# Side-chain changes in a nanobody designed against a phage tail assembly chaperone

The surface covered by the binder was a largely helical patch on a phage tail assembly chaperone from Veillonella magna, where methionine, leucine and phenylalanine side chains lay among polar and charged ones. The binder was a 119-residue nanobody (VHH). All structures and binding outcomes described here were computed, not measured.

Target sequence, possibly a single domain of the protein: MAVNVQDLISKKESIEAKKKQTYDFDTSIGTVTATMPSLSFMAEMSTMDDTSEAEQFLVLSMITEPNLKDKELQQAYECVEPIDIVRKLFLPGEIGELTKAILRTAGFGKGIEAKLHDELKN

Starting nanobody: QVQLVESGGGLVQPGGSLRLSCAASGFALLIFDLYWVRQAPGKGPEWLSHMKAGTTTTKYTDSVKGRFTISRDNAKNTLYLQMNSLKPDDTAVYYCVAKFRLLPDVEYWGQGTQVTVSS

In silico complex, binder last:
């Protein structure tokens, strides 16, 4: 269904709300809630050389519930740096899969198909 | 729309130079691993060079090391391949390839540009 200017104007609040949405992800430690990474966050993260470290940083930064930076939690798991909690809580393969899930939910890697515009059908 | 478009290919004499461009739209090249790949008639693809996402770190295959230079202009969202000291064996279709490191199944290819090196 084709979108027009009036539709977009009437949907402004819902469109803006979608950009702020958080999402739940079922993991081995339970359901976690994460926000979507911005393009600017992704650009900064891309400077990290180690892919595993980049994935862990994304998971640490995007999860909003539970609070992975909680001091009591960090101390209980003997974290030296805040990012250590990610390796200590999640299964080794799960960190990468959670990263993929967050990125796909944020629209990364989704293709957009072009179709010939036919004004007579509309 | 995600798109990679190569340009700058053509006919050149041995010893000559060409600069290939790969303009990207719909995504930021900076956050992708970037490659130049060539395919000569009757041969498999040869992965020539790599620029690591988010950095200027580069690698080259032995056949082009010292002759080819990969670079990225983030403001123009364009990848380049400077090719010097061209040889007849460099004749091929050249492709730029973008891979998203954290989503490995995401892989974008351009349509390619022909480079022909002959007298």
């Amino acid at each position: 269904m084709a979108v027009n200017v009036q539709d977009l104007i009437s949907k402004k609040e819902s469109i803006e709300a979608k950009k702020k949405q958080t999402y739940d992800f079922d993991t081995s430690i339970g359901t976690v809630t994460a926000t979507m990474p911005s393009l600017s966050f992704m650009a900064e993260m891309s400077t990290m050389d180690d892919t595993s470290e980049a994935e862990q940083f994304l998971v640490l930064s995007m999860i909003t519930e539970p609070n992975l930076k909680d001091k009591e939690l960090q101390q209980a798991y003997e974290c030296v740096e805040p990012i250590d909690i990610v390796r200590k809580l999640f299964l080794p393969g799960e960190i990468g899969e959670l990263t993929k899930a967050i990125l796909r939910t944020a629209g990364f890697g989704k293709g957009i198909e072009a179709k010939l515009h036919d004004e007579l059908k509309n | 729309q995600v798109q990679l478009v190569e340009s700058g290919g053509g006919l050149v004499q041995p010893g000559g130079s060409l600069r290939l461009s790969c303009a990207a739209s719909g995504f930021a090249l900076l956050i992708f691993d970037l490659y130049w790949v060539r395919q000569a008639p009757g041969k498999g693809p040869e992965w020539l060079s790599h620029m690591k996402a988010g950095t200027t770190t580069t690698k080259y295959t032995d056949s082009v090391k010292g002759r080819f230079t990969i670079s990225r202009d983030n403001a123009k969202n364009t990848l380049y391949l400077q090719m010097n000291s061209l040889k007849p064996d460099d004749t091929a279709v050249y492709y730029c390839v973008a891979k998203f490191r954290l989503l490995p199944d995401v892989e974008y290819w351009g349509q390619g540009t022909q480079v022909t090196v002959s007298s």

Residues were numbered sequentially along each chain, without an antibody numbering scheme. At the start, the nanobody's CDR3 made most of the contacts, reaching target M42, M45, the loop at M48 and D49, and the stretch from T99 to F108. CDR1 rested against the helix carrying target A43, and CDR2 lay at the edge. Each candidate was made from the parent sequence, meaning the best design up to that point, and compared with it. All changes were in the binder.

## 1. I31F+T55S+D105S

In CDR1, I31 had packed against target M42, A43 and S46. T55 in CDR2 had grazed target T47 and D49, and D105 in CDR3 had formed a salt bridge with target R104.

For the binder carrying these changes, the predicted association was disfavored relative to the parent sequence, which was kept. No reliable pose emerged. Serine could not supply the charge for the salt bridge, and phenylalanine may have crowded the helix, but the effects could not be separated.

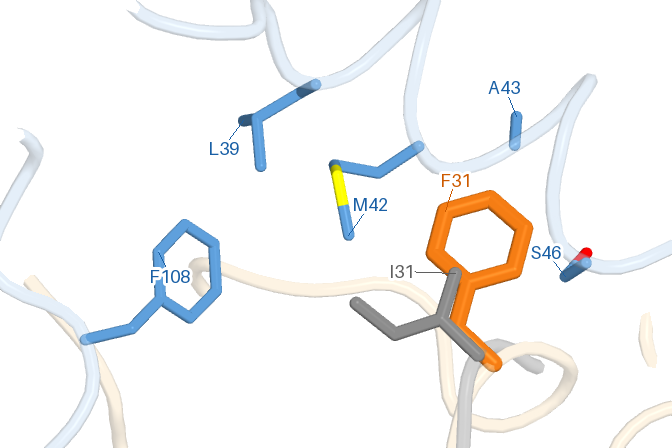
I31F is shown near target L39, M42, A43, S46 and F108, with the old side chain in gray, the new one in orange and the target's residues in blue. Throughout, dashed lines are the polar contacts of just the one model drawn; the text goes by what most predictions agree on, which may be fewer bonds.

## 2. L102I+V106S

Both positions lay in CDR3. L102 had sat among target M45, E55, T99 and L103, while V106 had only brushed target G109.

Once the pair was introduced, the modelled interaction weakened, and the parent sequence stood. The candidate could not be placed with confidence. Isoleucine branches nearer the backbone than leucine and may have fitted this pocket less well, although V106S could also have contributed.

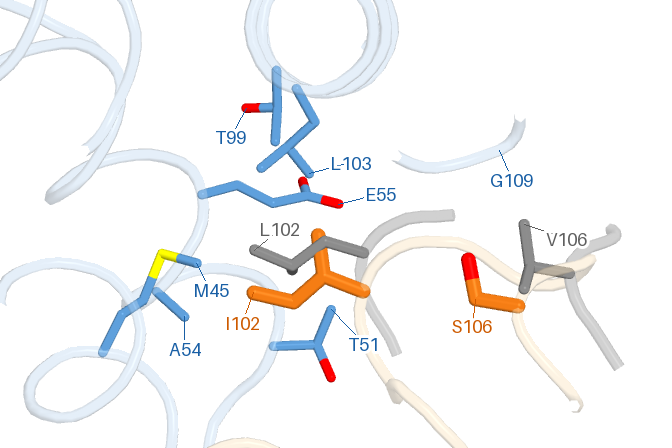
L102I and V106S are shown with target M45, T51, A54, E55, T99, L103 and G109.

## 3. L30F+I31V+A53D+P104A

Of these four residues, only I31 had been firmly engaged, against target M42, A43 and S46. L30 had lain loosely by target A43 and S46, A53 of CDR2 by target S46, and P104 of CDR3 by target K100.

The variant's predicted affinity sank below that of the parent sequence, and it was discarded. Its binding geometry remained uncertain. Valine may have been too short to reach the helix well, or losing the proline may have loosened CDR3.

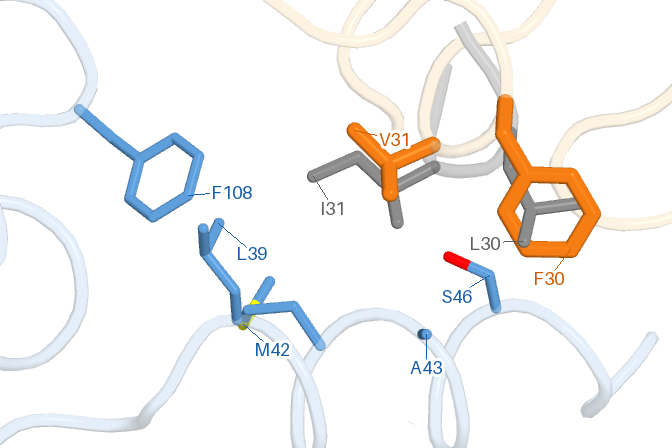
I31V and L30F are shown beside target L39, M42, A43, S46 and F108.

## 4. I31Y+K52N+L102I+P104E

These changes replaced two packing residues, I31 on the helix at target M42 and L102 beside target M45. K52 in CDR2 and P104 had made only glancing contact with target D49 and K100, respectively.

The computed association was less favorable than that of the parent sequence, so nothing was carried forward. No dependable complex was obtained. L102I had now appeared in two setbacks, though both times with other changes.

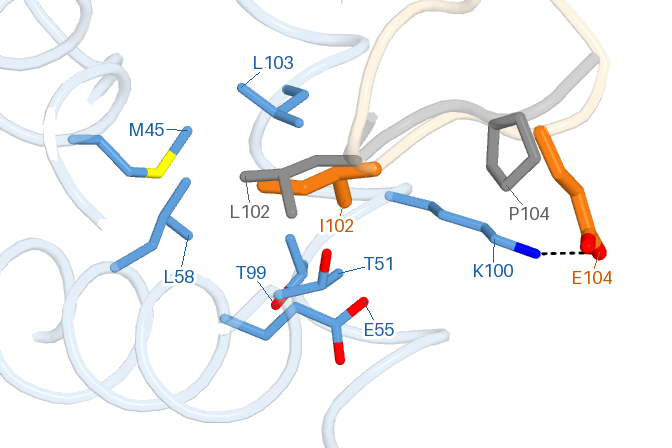
L102I and P104E are shown with target M45, T51, E55, L58, T99, K100 and L103.

## 5. K52R+L102V

K52 had scarcely reached target D49, and L102 had occupied the pocket lined by target M45, E55, T99 and L103.

With both changes in place, the interaction was predicted to weaken, and the parent sequence was retained. The pose was unresolved. Arginine preserved the positive charge, so the likelier cause was valine, which is shorter than leucine and, like isoleucine, branches at the beta carbon.

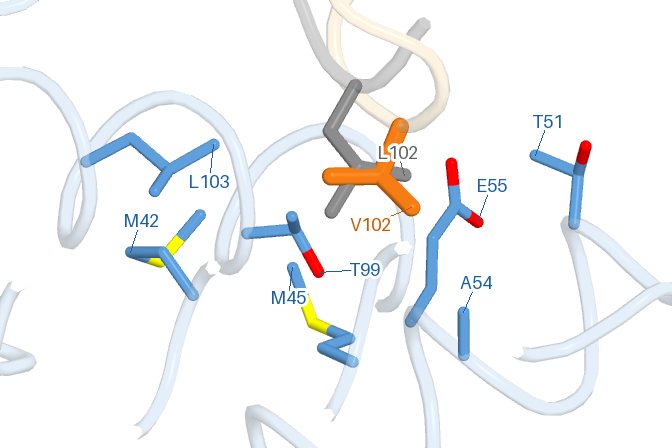
L102V is shown among target M42, M45, T51, A54, E55, T99 and L103.

## 6. F100L+L103I

In CDR3, F100 had rested on target M42 and F108. The binder's L103 had packed against target K100, L103, R104 and F108.

The expected affinity fell below that of the parent sequence, and neither change was kept. The model offered no trustworthy placement. Both replacements were hydrophobic, which suggested that side-chain shape also mattered around target F108.

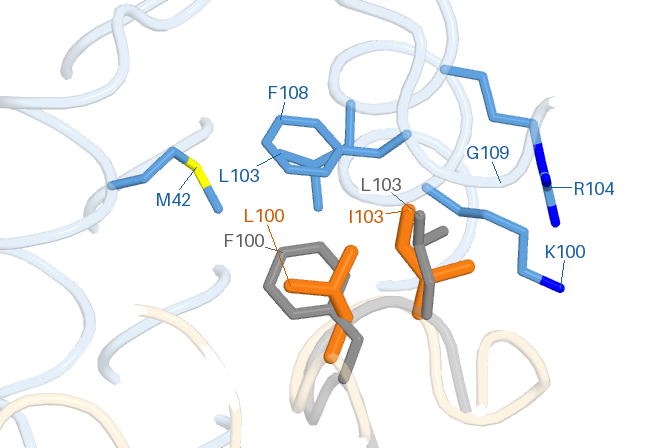
L103I and F100L are shown with target M42, K100, L103, R104, F108 and G109.

## 7. I31L+L103V+V106P

I31 had contacted the helix at target M42, binder L103 the patch from target K100 to F108, and V106 the edge of target G109.

For this binder, the modelled association was disfavored, leaving the parent sequence in place. No convincing pose was found. Valine may have underfilled the space left by leucine, and proline may have constrained CDR3, but neither was tested alone.

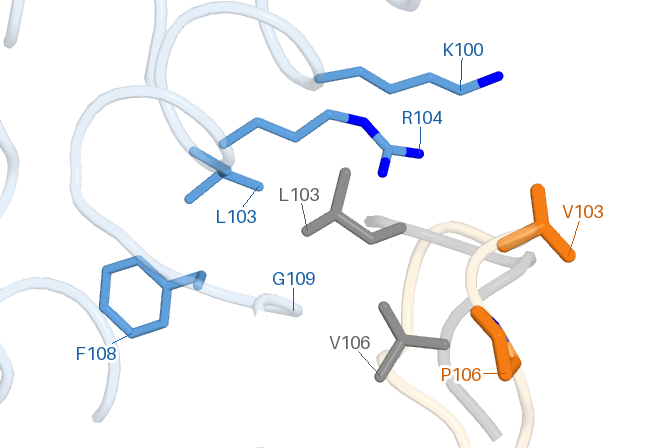
L103V and V106P are shown overlaid on the parent pose, with target K100, L103, R104, F108 and G109.

## 8. I31L+G54S+R101S

Alongside I31 on the target helix, this candidate altered G54 in CDR2, which had skimmed target S46 and T47. R101 in CDR3 had hydrogen-bonded to the backbone of target M48 and D49 and packed against target T51.

Once these changes were made, the predicted interaction weakened, and the parent sequence remained. The complex was poorly defined. Serine was probably too short to replace arginine's hydrogen bonds to the loop, though the other changes may have shared the blame.

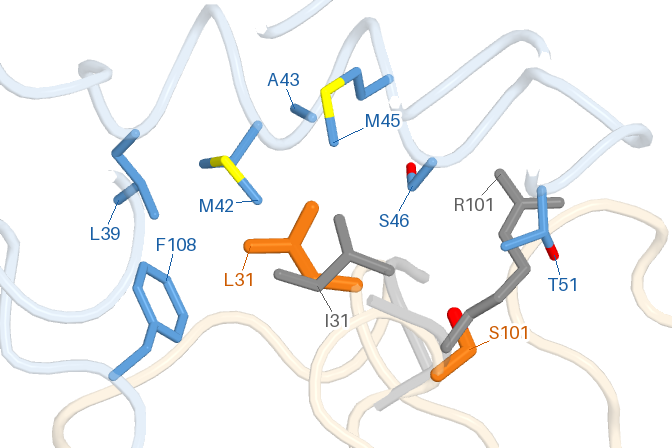
I31L and R101S are shown near target L39, M42, A43, M45, S46, T51 and F108.

## 9. L30Y+T55K+L102Y

L30 had made slight contact with target A43 and S46, as had T55 with target T47 and D49. L102 had packed on target M45, E55, T99 and L103.

The variant's predicted affinity rose, and it became the parent sequence. Y30 settled on target A43. K55 formed a salt bridge with target D49, lay against target T47 and hydrogen-bonded to its backbone. Y102 contacted target M45, T51, A54, E55 and L103. Elsewhere, F100 reached target L103, while R101 lost its bond to the backbone of target D49. Charge pairing and broader aromatic packing both plausibly helped, but no single change could be credited.

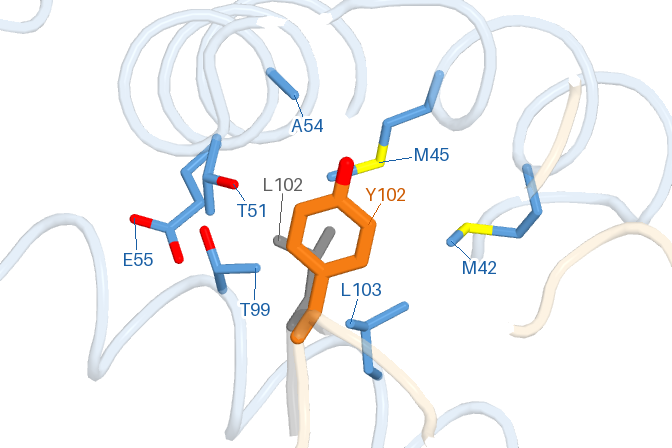
L102Y is shown among target M42, M45, T51, A54, E55, T99 and L103.

## 10. G54Q+V106I

Both old residues had been peripheral, G54 beside target S46 and T47, and V106 beside target G109.

For the binder carrying this pair, the computed association was about on par with the parent sequence, which was kept. Q54 packed on target A43, S46 and T47, and I106 on target G109. Y102 gained contact with target M42 and a hydrogen bond to the backbone of target M45, while F100 lost target L103. Added contact at the rim evidently did not guarantee a net gain.

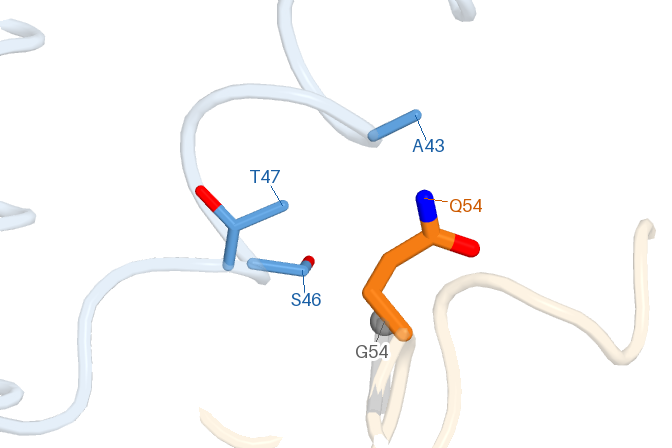
G54Q is shown beside target A43, S46 and T47.

## 11. L103H

The binder's L103 had been nestled against target K100, L103, R104 and F108.

Once histidine was introduced, the predicted interaction weakened sharply, and the change was rejected. No credible pose remained. As a single change, this showed directly how sensitive the position was. A flat, polar ring probably suited neither the hydrophobic residues here nor the aliphatic stems of the target's lysine and arginine.

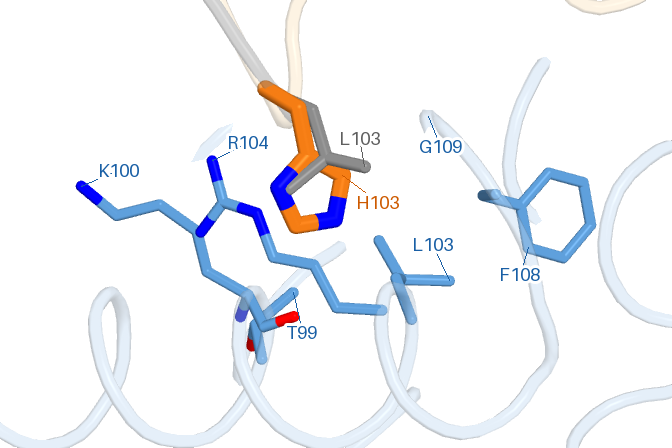
L103H is shown superimposed on the parent pose, with target T99, K100, L103, R104, F108 and G109.

## 12. G54P

G54, which had no side chain, had made only marginal contact with target S46 and T47.

The G54P variant's modelled affinity dropped below that of the parent sequence, and glycine was retained. Proline packed on both target residues, but neighboring K55 lost its packing and backbone hydrogen bond with target T47, and I31 lost a contact with target F108. The rigid ring may have shifted CDR2, costing more than it added.

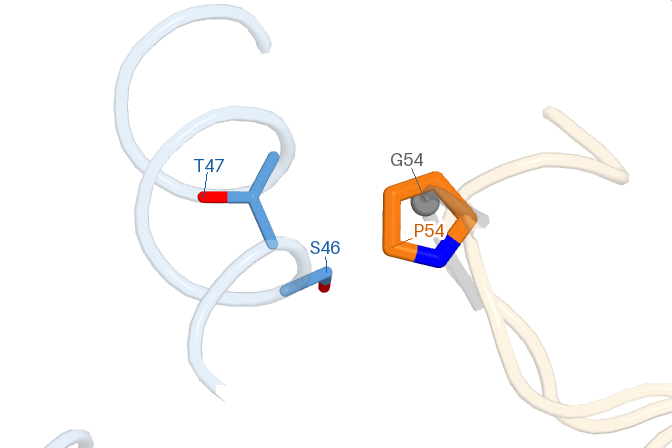
G54P is shown next to target S46 and T47.

## 13. Y102W

Y102 had lain against target M45, T51, A54, E55 and L103.

For the binder carrying Y102W, the predicted association was favored, and this candidate became the parent sequence. Tryptophan kept those contacts and added target M42. R101 regained its bond to the backbone of target D49 and exchanged packing on target T51 for a hydrogen bond. V106 packed on target G109, while F100 lost target L103. The larger ring system probably filled the methionine-lined pocket more completely.

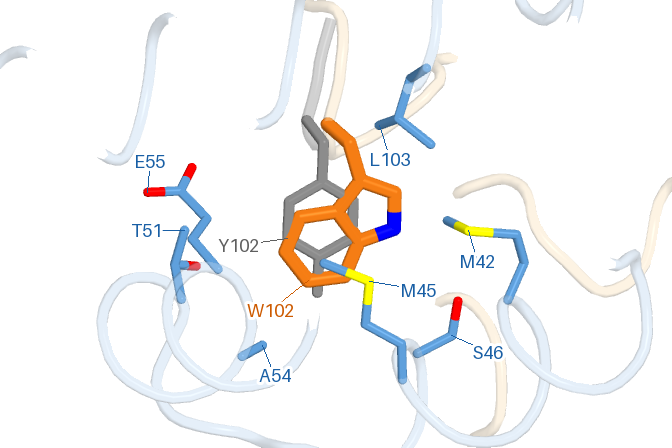
Y102W is shown among target M42, M45, S46, T51, A54, E55 and L103.

## 14. G26S+G54A

G26 in CDR1 had made no stable contact with the target, and G54 had lightly touched target S46 and T47.

With the two glycines replaced, the computed interaction strengthened, and both changes entered the parent sequence. Binder A54 packed on target S46, while S26 stayed out of steady contact. A methyl group may have added packing without the constraint of proline, but an indirect effect of G26S could not be excluded.

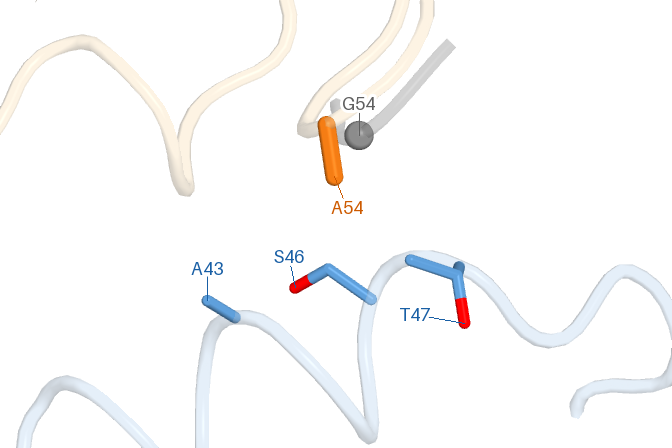
G54A is shown beside target A43, S46 and T47.

## 15. Y30F+I31D+L103F+D105N

Y30 had rested on target A43, and I31 on target M42, A43 and F108. Binder L103 had packed on target K100, L103, R104 and F108, and D105 had paired with target R104.

The variant's predicted affinity sank far below that of the parent sequence, which was kept. No pose could be assigned confidently. The changes put a charge at a hydrophobic contact, enlarged a sensitive leucine and removed the acid from a salt bridge, any of which could have been costly.

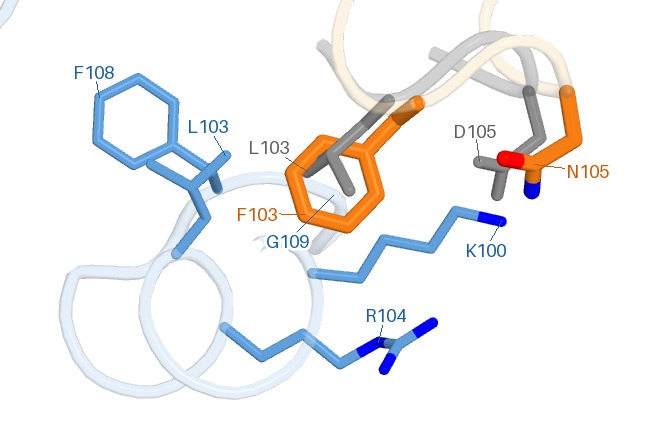
L103F and D105N are shown with target K100, L103, R104, F108 and G109.

## 16. A28S+Y30L+F32Y+K52R

In CDR1, A28 had packed on target L39 and Y30 on target A43. Neither F32 nor K52 had held a steady contact in the parent sequence.

For the binder carrying these changes, the modelled association was favored, and all four were adopted. R52 formed a salt bridge with target D49. S28 and L30 preserved their predecessors' contacts, Y32 made no steady one, and I31 additionally reached target L39. The salt bridge was a plausible source of the gain, though it was not isolated. The result also strengthened the suspicion that L102V had been the liability in candidate 5.

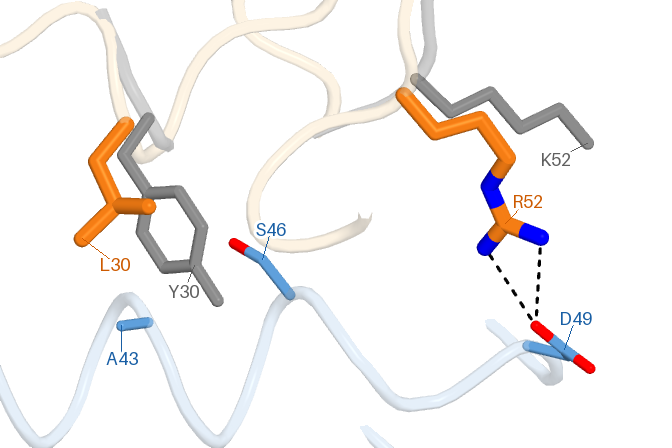
Y30L and K52R are shown with target A43, S46 and D49.

## Final design and what the predictions favored

Candidate 16 was the best design overall, with a confidently modelled interface and predicted binding far better than at the start. Its net changes were G26S+A28S+F32Y+K52R+G54A+T55K+L102W.

Final nanobody: QVQLVESGGGLVQPGGSLRLSCAASSFSLLIYDLYWVRQAPGKGPEWLSHMRAAKTTTKYTDSVKGRFTISRDNAKNTLYLQMNSLKPDDTAVYYCVAKFRWLPDVEYWGQGTQVTVSS

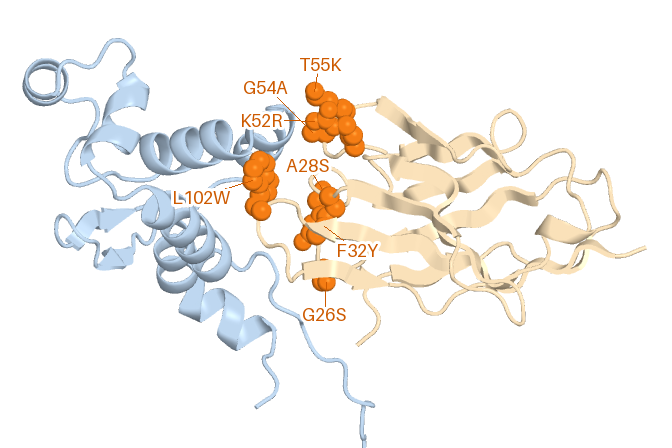
The whole final complex is shown with the target in pale blue, the binder in pale orange and the side chains that differ from the start as orange spheres.

The predictions favored a hydrophobic center built from CDR3. Binder position 102 did best with a large aromatic residue: in the final complex, tryptophan packed on target M42, M45, T51, A54 and L103 and hydrogen-bonded to target S46. Binder L103 covered the patch from target K100 to F108, while F100 and I31 met target M42 and F108. Every candidate that replaced one of those three residues fared worse, although only L103H was tested alone.

Around this center, the predictions favored long, positively charged side chains facing the loop at target D49. Binder R52 and K55 paired with its carboxylate, and R101 bonded to the loop's backbone. At the other edge, the acidic binder D105 paired with target R104. Alanine suited binder position 54, against the target helix.

The changes to avoid were histidine at binder position 103 and proline at 54. On the weaker evidence of combined changes, the predictions also argued against beta-branched residues at 102 or 103, a charge at 31, and the loss of R101 or D105.